# Designing a nanobody against a pentapeptide repeat protein

The target is a pentapeptide repeat-containing protein from an Actinomycetes bacterium.

Target sequence: MDSSIDLNGGQLASRDFSGADLSNADLSSSNLWRANLCEVDLSGANLCRAFLCEVDLTGANLSNADLSGADLWSANLTGANLSGATLTGANMSGSNLEGAILPHNFGKIDSWSAGAWPTTLWPEGYGPVS

Starting nanobody, numbered sequentially along the chain: QVQLVESGGGLVQAGGSLRLSCAASGSTEYLHPEGWYRQAPGKQREVVATSLGGGRAEYADSVKGRFTISRDNDKNTVDLQMNNLKPEDTADYYCRALQHLGPGYRDTYWGQGTQVTVSS

The predicted pose of the binder on its target:
């Protein structure tokens, strides 16, 4: 394998990556503000501290992705696959996670944040719990 | 530096309508014209409506079904259509925008306010 795609720190705002194969890509610290990532394959990708405000991740594959410290404010994650993803320190305020598959033990082990306003739309049985 | 200018306030009778407009200017890169807040005399500022990605909006319970927020990302505007106004809606109305500078780093900007007075 030629090394994984390296887009570390990339300026990718508003770009259309819909349906792309970005599996195992390094998108850490990248600017993806309002990017179209609908149905994208981001499995195993590094999205640490990525700027994902208002991003469209509808139906995206984020299995085993590292979203530590990512800013997902107001992101659309409807139907996204987050199984095995790391969400430590991620900002989920205002995001839409309806129909998403969340990591095992989400809310027990992964440390994330969401404010009371704007609300986050969680899949059935999930959300801020003790 | 971002400047927010509100307009459209005024005096209206109960049951009437007003449309508030907020326009951003200046260094508006990665700006989200986020929503409308209000402050009645002697009360704390409260959220009225927030415009979110994907066309989603959230409203305070007191205004649901009467107010509609809309945002134009190309013009950096956020507007609030207020229908069926009640005297309880009397307040200074403030536009807020968020400028996203990176994960965990946002600047918050407020307009100077526009007064809405609803008479019975």
């Amino acid at each position: 394998m030629d090394s994984s795609i390296d887009l570390n720190g990339g300026q990718l705002a508003s770009r259309d990556f819909s349906g792309a194969d970005l599996s195992n890509a390094d998108l850490s610290s990248s600017n993806l503000w309002r990017a179209n990532l609908c149905e994208v394959d981001l499995s195993g990708a590094n999205l640490c501290r990525a700027f994902l405000c208002e991003v469209d991740l509808t139906g995206a594959n984020l299995s085993n992705a590292d979203l530590s410290g990512a800013d997902l404010w107001s992101a659309n994650l409807t139907g996204a696959n987050l199984s095995g993803a790391t969400l430590t320190g991620a900002n989920m305020s205002g995001s839409n996670l309806e129909g998403a598959i969340l990591p095992h033990n989400f809310g027990k082990i992964d440390s994330w944040s969401a404010g009371a306003w704007p609300t986050t739309l969680w899949p059935e049985g999930y959300g801020p719990v003790s | 530096q971002v400047q927010l200018v509100e307009s459209g306030g005024g005096l209206v009778q109960a049951g009437g309508s007003l449309r508030l407009s907020c326009a951003a200017s200046g260094s508006t890169e990665y700006l989200h014209p986020e929503g409308w807040y209000r402050q009645a005399p002697g009360k704390q500022r409260e959220v009225v409506a927030t415009s979110l990605g994907g066309g989603r909006a959230e409203y305070a319970d007191s205004v649901k079904g009467r107010f509609t927020i809309s945002r134009d990302n190309d013009k950096n505007t956020v507007d609030l259509q207020m229908n069926n106004l009640k005297p309880e809606d009397t307040a200074d109305y403030y536009c807020r925008a968020l400028q996203h500078l990176g994960p965990g780093y946002r600047d918050t900007y407020w307009g100077q306010g526009t007064q809405v007075t609803v008479s019975s």

All structures and binding effects here are computed estimates, which only experiments could confirm.

## The CDR1 and CDR2 loops

Against the starting design, our first reference, Y to W at position 30 likely ties on binding. In CDR1, Y30 packs against target N31 and W33 and forms a hydrogen bond with N31. Tryptophan keeps the packing and reaches target F51, but gives up the hydrogen bond. The extra surface may simply offset the lost polar contact, and the reference is unchanged.

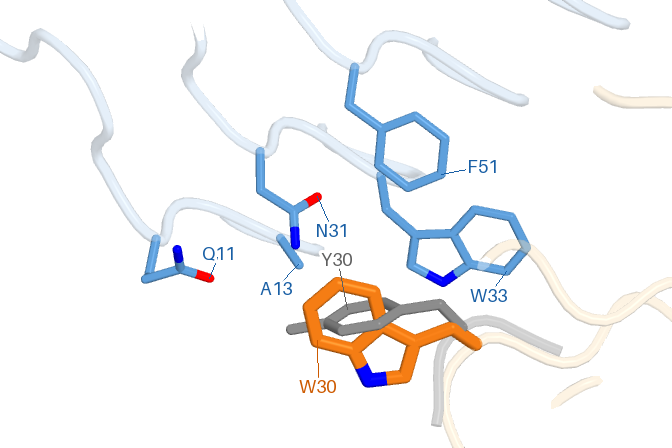
Y to W at binder position 30 near target N31, W33 and F51, with the old side chain gray, the new one orange and target residues blue. Throughout, dashed lines are the polar contacts of just the one model drawn; some don't hold up in repeat predictions, and the text doesn't count them.

If the binder is given E to M at position 34 and L to Y at position 52, it will likely bind the target far worse. Binder E34 only grazes target W73 and W117, while L52 in CDR2 rests against target W73 and P118. The variant has no reliable bound pose, so its contacts cannot be read. Tyrosine may be too bulky for the leucine's space, but either mutation could be responsible, and both are dropped.

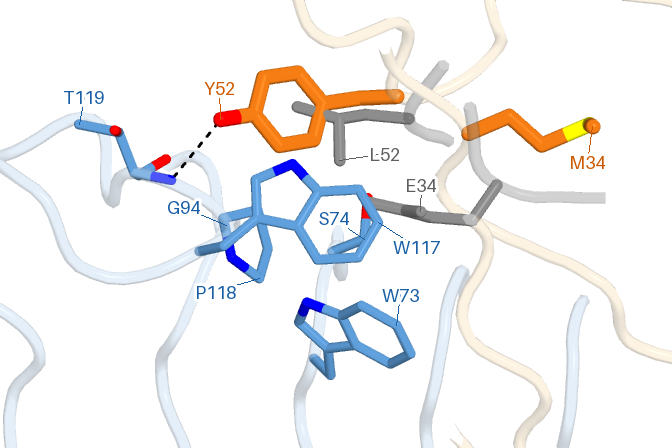
L to Y at position 52 and E to M at position 34, with target W73, S74, W117 and P118.

With Y to W at position 59 in place, predicted binding is about the same as for the reference. Binder Y59 just brushes target W117, and tryptophan finds no lasting contact. A larger ring seems to offer little at this edge of CDR2, so Y59 stays.

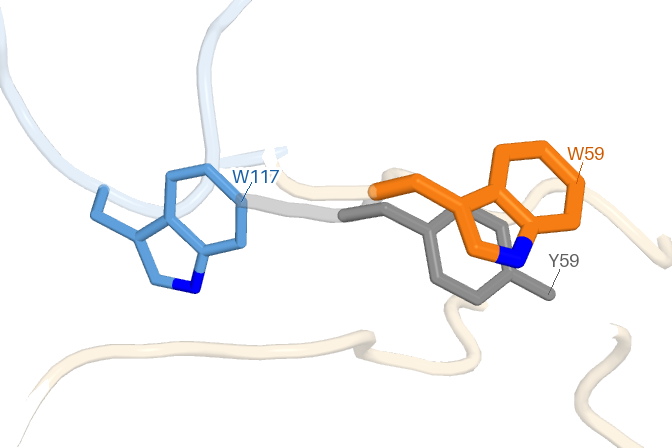
Y to W at position 59, with target W117.

## CDR3 and its neighboring loops

Under Y to F at position 30 and G to D at position 104, the predicted affinity hardly moves. Phenylalanine still packs against target N31 and W33, but lacks the hydroxyl for hydrogen bonding. Binder G104 lies just within reach of target D71, and the aspartate makes no steady contact. Elsewhere, binder R56 loses a hydrogen bond to target T119, and binder H100 leaves target F51. The tie suggests that the hydrogen bond from position 30 is dispensable. Neither mutation is kept.

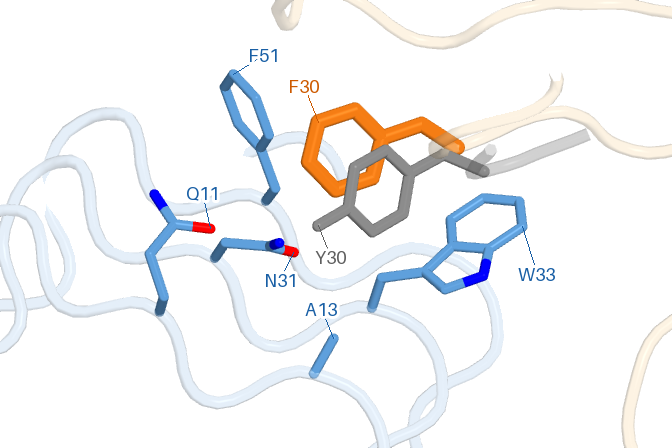
Y to F at position 30, with target N31, W33 and F51.

If Y to N at position 59 and L to Q at position 98 are introduced, binding is expected to stay about the same. Asparagine, like tyrosine, only skims target W117. In CDR3, L98 packs against target W73, and glutamine lets that contact go. Leucine's packing here therefore seems to contribute little. The reference stands.

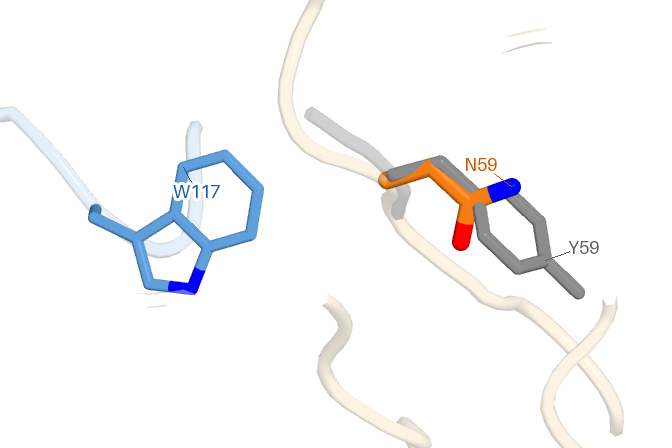
Y to N at position 59, with target W117.

Against the reference, the variant with E to I at position 34 and H to V at position 100 likely loses on binding. Isoleucine makes only a glancing contact with target W73. The ring of binder H100 packs against target F51, C53 and W73, whereas the shorter valine reaches only F51. Binder H32 gains a hydrogen bond to target R34, and binder R56 loses one to target T119. Reduced coverage of the aromatic surface is a plausible cause, though the mutations are not tested separately. Both are discarded.

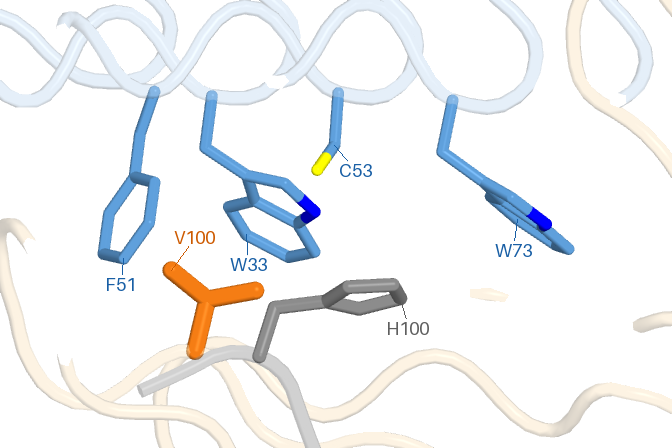
H to V at position 100, with target F51, C53 and W73.

If the binder carries R to S at position 56 and G to K at position 102, it will likely bind the target worse. R56 in CDR2 hydrogen bonds to the backbone of target G94 and T119 and lies against target L121. Binder G102 sits at the fringe of target F51 and D71. No dependable pose emerges for this variant. Serine is probably too short to replace arginine's contacts, and losing glycine may also constrain CDR3. We keep the reference.

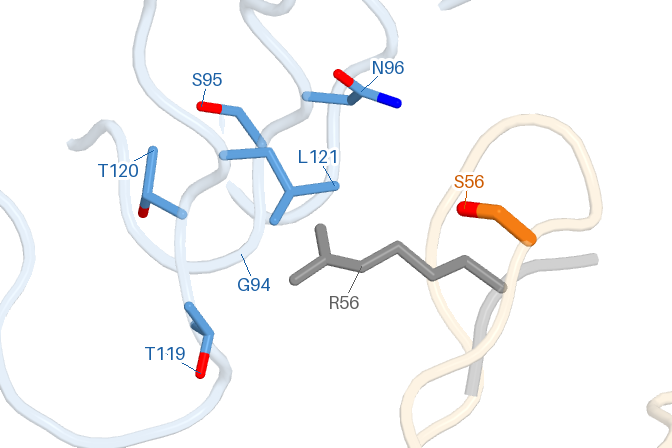
R to S at position 56, with target G94, T119 and L121.

With Y to V at position 30 and L to Y at position 101 in place, predicted binding is stronger than for the reference. Valine gives up the contacts with target N31 and W33. Binder L101 has no steady partner, but tyrosine there packs against target Q11, N31 and F51 and hydrogen bonds to Q11. Binder Y105 also engages target F51 and D71, while binder H32, R56 and H100 shed some contacts.

In effect, the tyrosine beside target N31 now comes from CDR3 instead of CDR1. Its ring and hydroxyl suit a patch that is both aromatic and polar, and the small valine may make room for it. The gain belongs to the pair, and this variant becomes the reference.

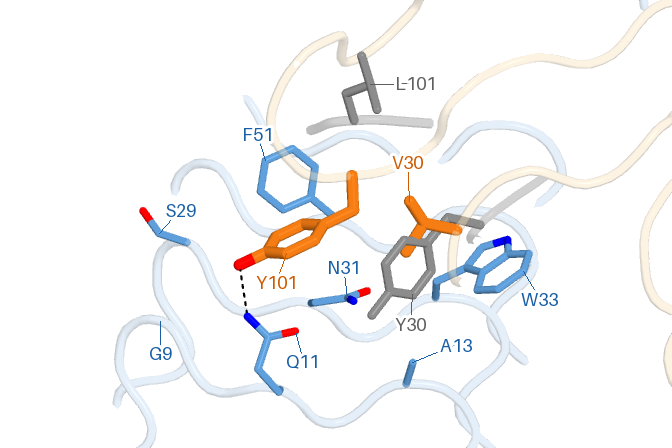
Y to V at position 30 and L to Y at position 101, with target Q11, N31, W33 and F51.

Under G to A at position 53 and L to R at position 98, the predicted affinity moves upward. Alanine keeps the backbone hydrogen bond to target S74 and adds packing against target E54. Arginine preserves the contact with target W73 and forms a salt bridge with target D71. Meanwhile, binder Y105 and R106 lose their hydrogen bond and salt bridge to D71, and binder E34 settles against W73.

Arginine plausibly fits because it can lie along an aromatic ring while offering a positive charge to a nearby acid, although the alanine may matter too. Both mutations enter the new reference.

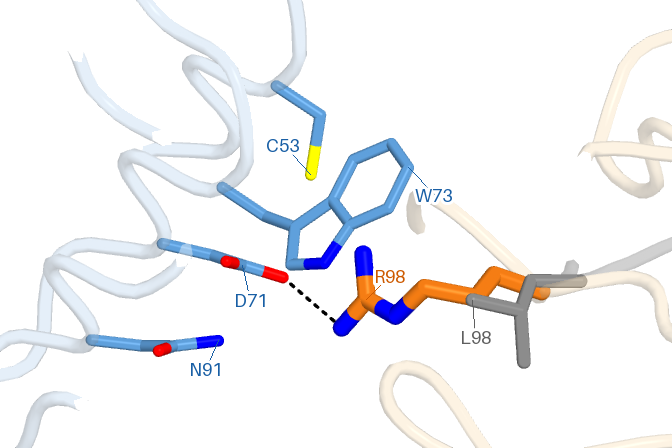
L to R at position 98, with target D71 and W73.

## The two ends of the interface

If V to Y at position 30 and E to D at position 58 are introduced, binding is expected to weaken. The restored tyrosine packs against target A13 and W33, but binder Y101 loses target N31 and F51, and the salt bridge from binder R98 disappears. In CDR2, aspartate retains glutamate's hydrogen bonding to target T119 and packing against W117, but no longer packs against T119. The two tyrosines may compete for space, or the shorter acid may fit less well. V30 and E58 stay.

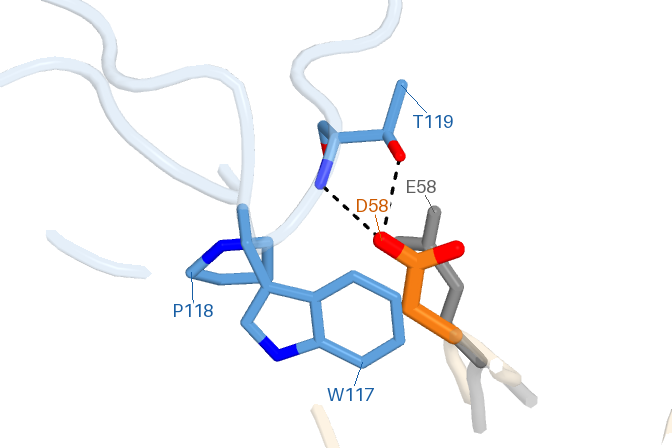
E to D at position 58, with target W117, P118 and T119.

Against the reference, the variant with R to I at position 56 and Y to T at position 101 likely loses on binding. Neither new residue holds a steady contact. Position 56 releases target G94, T119 and L121, and position 101 releases target N31 and F51. Binder N73, in the framework, also loses its hydrogen bond to target R34. These short, branched side chains seem to lack the necessary reach, and neither is adopted.

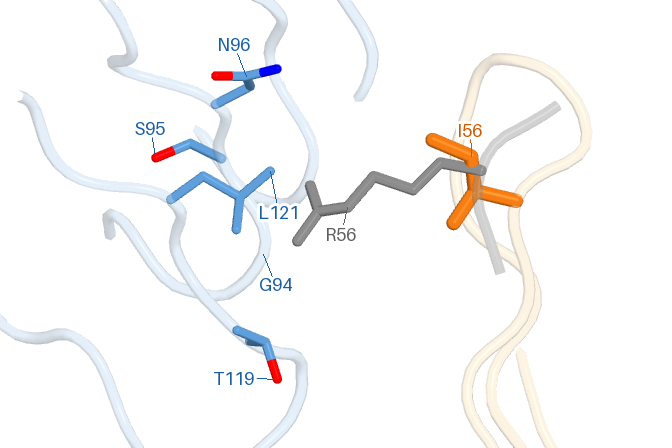
R to I at position 56, with target G94, T119 and L121.

## Around the target's W73 and W117

If the binder is given L to P at position 52 and R to N at position 98, it will likely bind the target far worse. Both original residues pack against target W73, with L52 also touching target P118 and R98 pairing with target D71. The variant cannot be placed on the target with confidence. Proline may distort CDR2, and the neutral asparagine cannot form a salt bridge. The reference is retained.

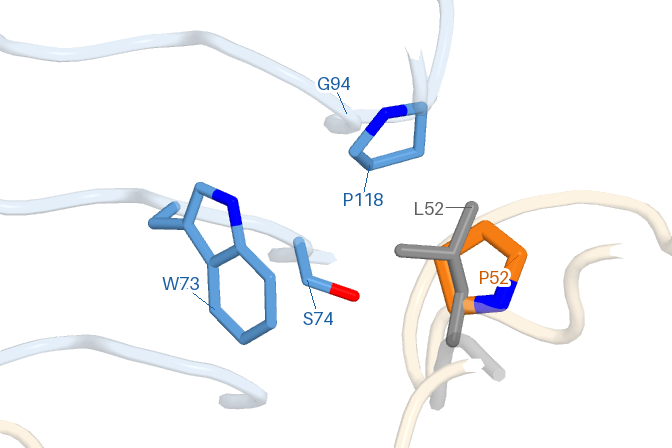
L to P at position 52, with target W73, S74 and P118.

With T to F at position 50 and Y to W at position 101 in place, predicted binding is far weaker than for the reference. Binder T50 packs against target W117, and phenylalanine extends this to W73 and P118. Tryptophan covers target N31 and F51, as tyrosine does, and touches Q11 as well. Binder Y105 regains a hydrogen bond to target D71, while binder R98 loses its salt bridge.

These contacts do not readily explain so large a drop. The bigger rings may strain the fit, and touching more of the target evidently need not improve a prediction. Both mutations are dropped.

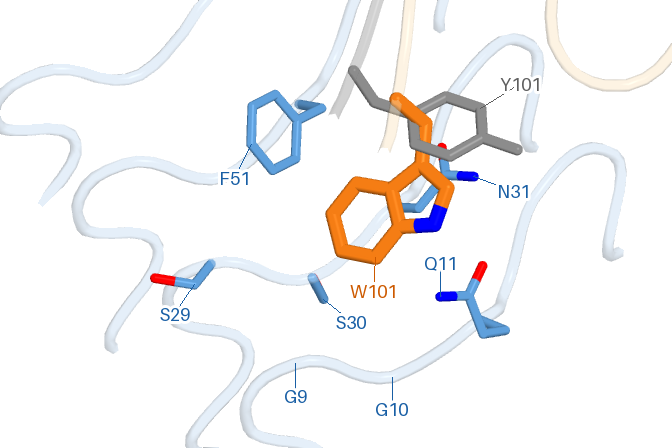
Y to W at position 101, with target Q11, N31 and F51.

## The loops near the target's N31 and F51

Under R to H at position 56 and H to F at position 100, the predicted affinity moves downward. Histidine at 56 keeps none of arginine's contacts. In the current reference, binder H100 packs against target W33 and C53, whereas phenylalanine shifts to target N31 and F51, the patch that binder Y101 uses. Either change could account for the loss, and the reference holds.

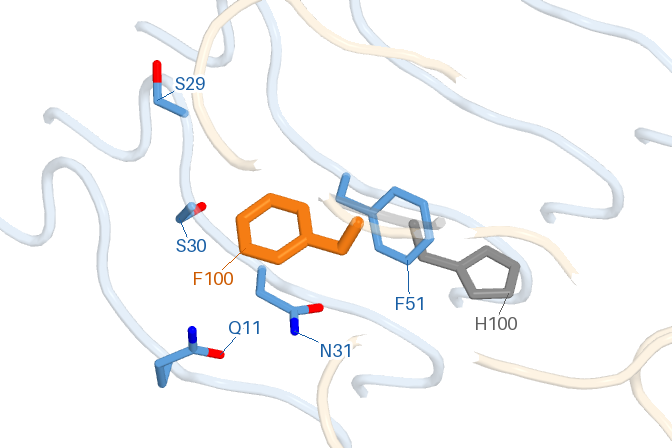
H to F at position 100, with the old binder laid onto the new pose, near target Q11, N31 and F51.

If H to F at position 100 is introduced with R to S at position 106, binding is expected to weaken. Phenylalanine again moves to target N31 and F51. This time binder Y101 loses both, and binder Y105 loses F51. Serine trades arginine's hydrogen bond to the backbone of target G69 for one to target D71, plus packing against F51. Phenylalanine may be displacing useful neighbors, though it is never tested alone. Neither mutation is carried forward.

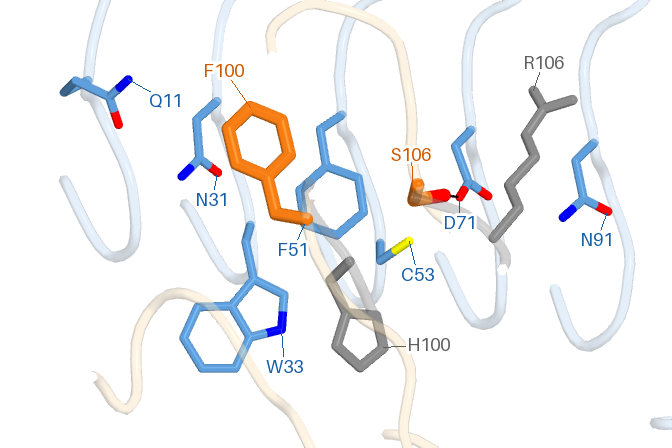
H to F at position 100 and R to S at position 106, with target N31, W33, F51 and D71.

Against the reference, L to Y at position 31 likely wins on binding. Neither side chain at this CDR1 position makes steady contact with the target. Elsewhere, binder L52 gains packing against target S74, and binder Y105 leaves target F51. These contacts do not explain the gain, which may come indirectly from the shape of the loop. The mutation is kept.

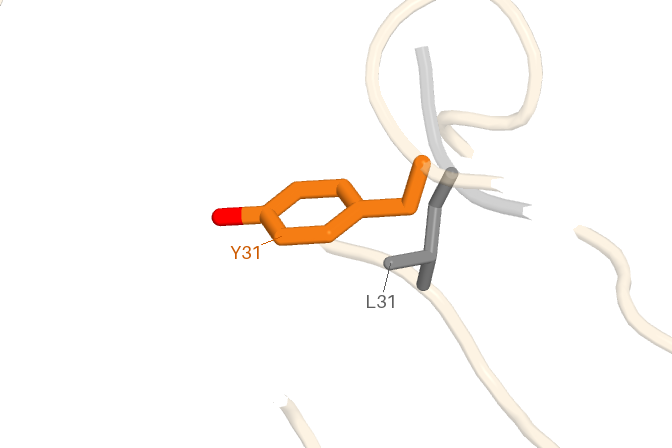
L to Y at position 31, with no target residue close enough to be drawn.

## The resulting interface

The best design carries V30, Y31, A53, R98 and Y101. It has a confidently modelled interface and is predicted to bind far better than the starting nanobody.

Final sequence: QVQLVESGGGLVQAGGSLRLSCAASGSTEVYHPEGWYRQAPGKQREVVATSLAGGRAEYADSVKGRFTISRDNDKNTVDLQMNNLKPEDTADYYCRARQHYGPGYRDTYWGQGTQVTVSS

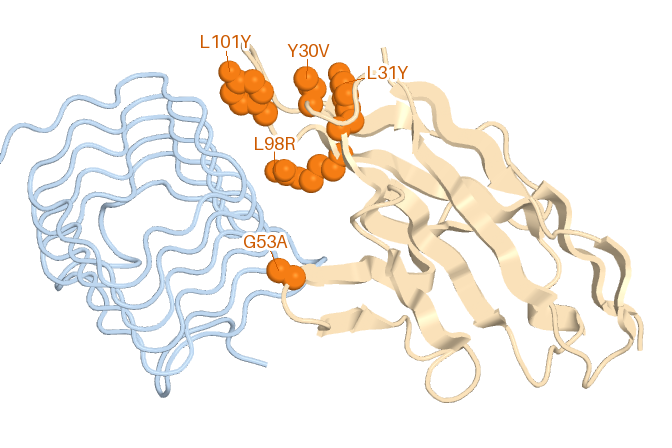
The whole final complex, with the target pale blue, the binder pale orange and the side chains that differ from the start as orange spheres.

Because most mutations come in pairs, the preferences at single positions are inferences. In CDR2, the predictions favor modest side chains, T50 and L52, against target W73, W117 and P118, with a small A53 beside target E54 and S74. They favor long polar side chains nearby, with R56 reaching the backbone of target G94 and T119, and E58 hydrogen bonding to T119. The framework adds V47 against target W117, R71 paired with target E54, and N73 bonded to target R34.

In CDR3, the predictions favor a long, positive R98 at target D71 and W73, and the compact polar ring of H100 at target W33 and C53. They also favor Y101 across target Q11, N31 and F51, accompanied in CDR1 by a small V30 and by Y31, which appears to act indirectly. Position 59 seems tolerant.

The changes to avoid, on these predictions, are those found in the weaker variants: shortening R56, R98 or Y101, replacing H100 with valine or phenylalanine, putting proline at 52, and adding bulkier rings at 50, 52 or 101.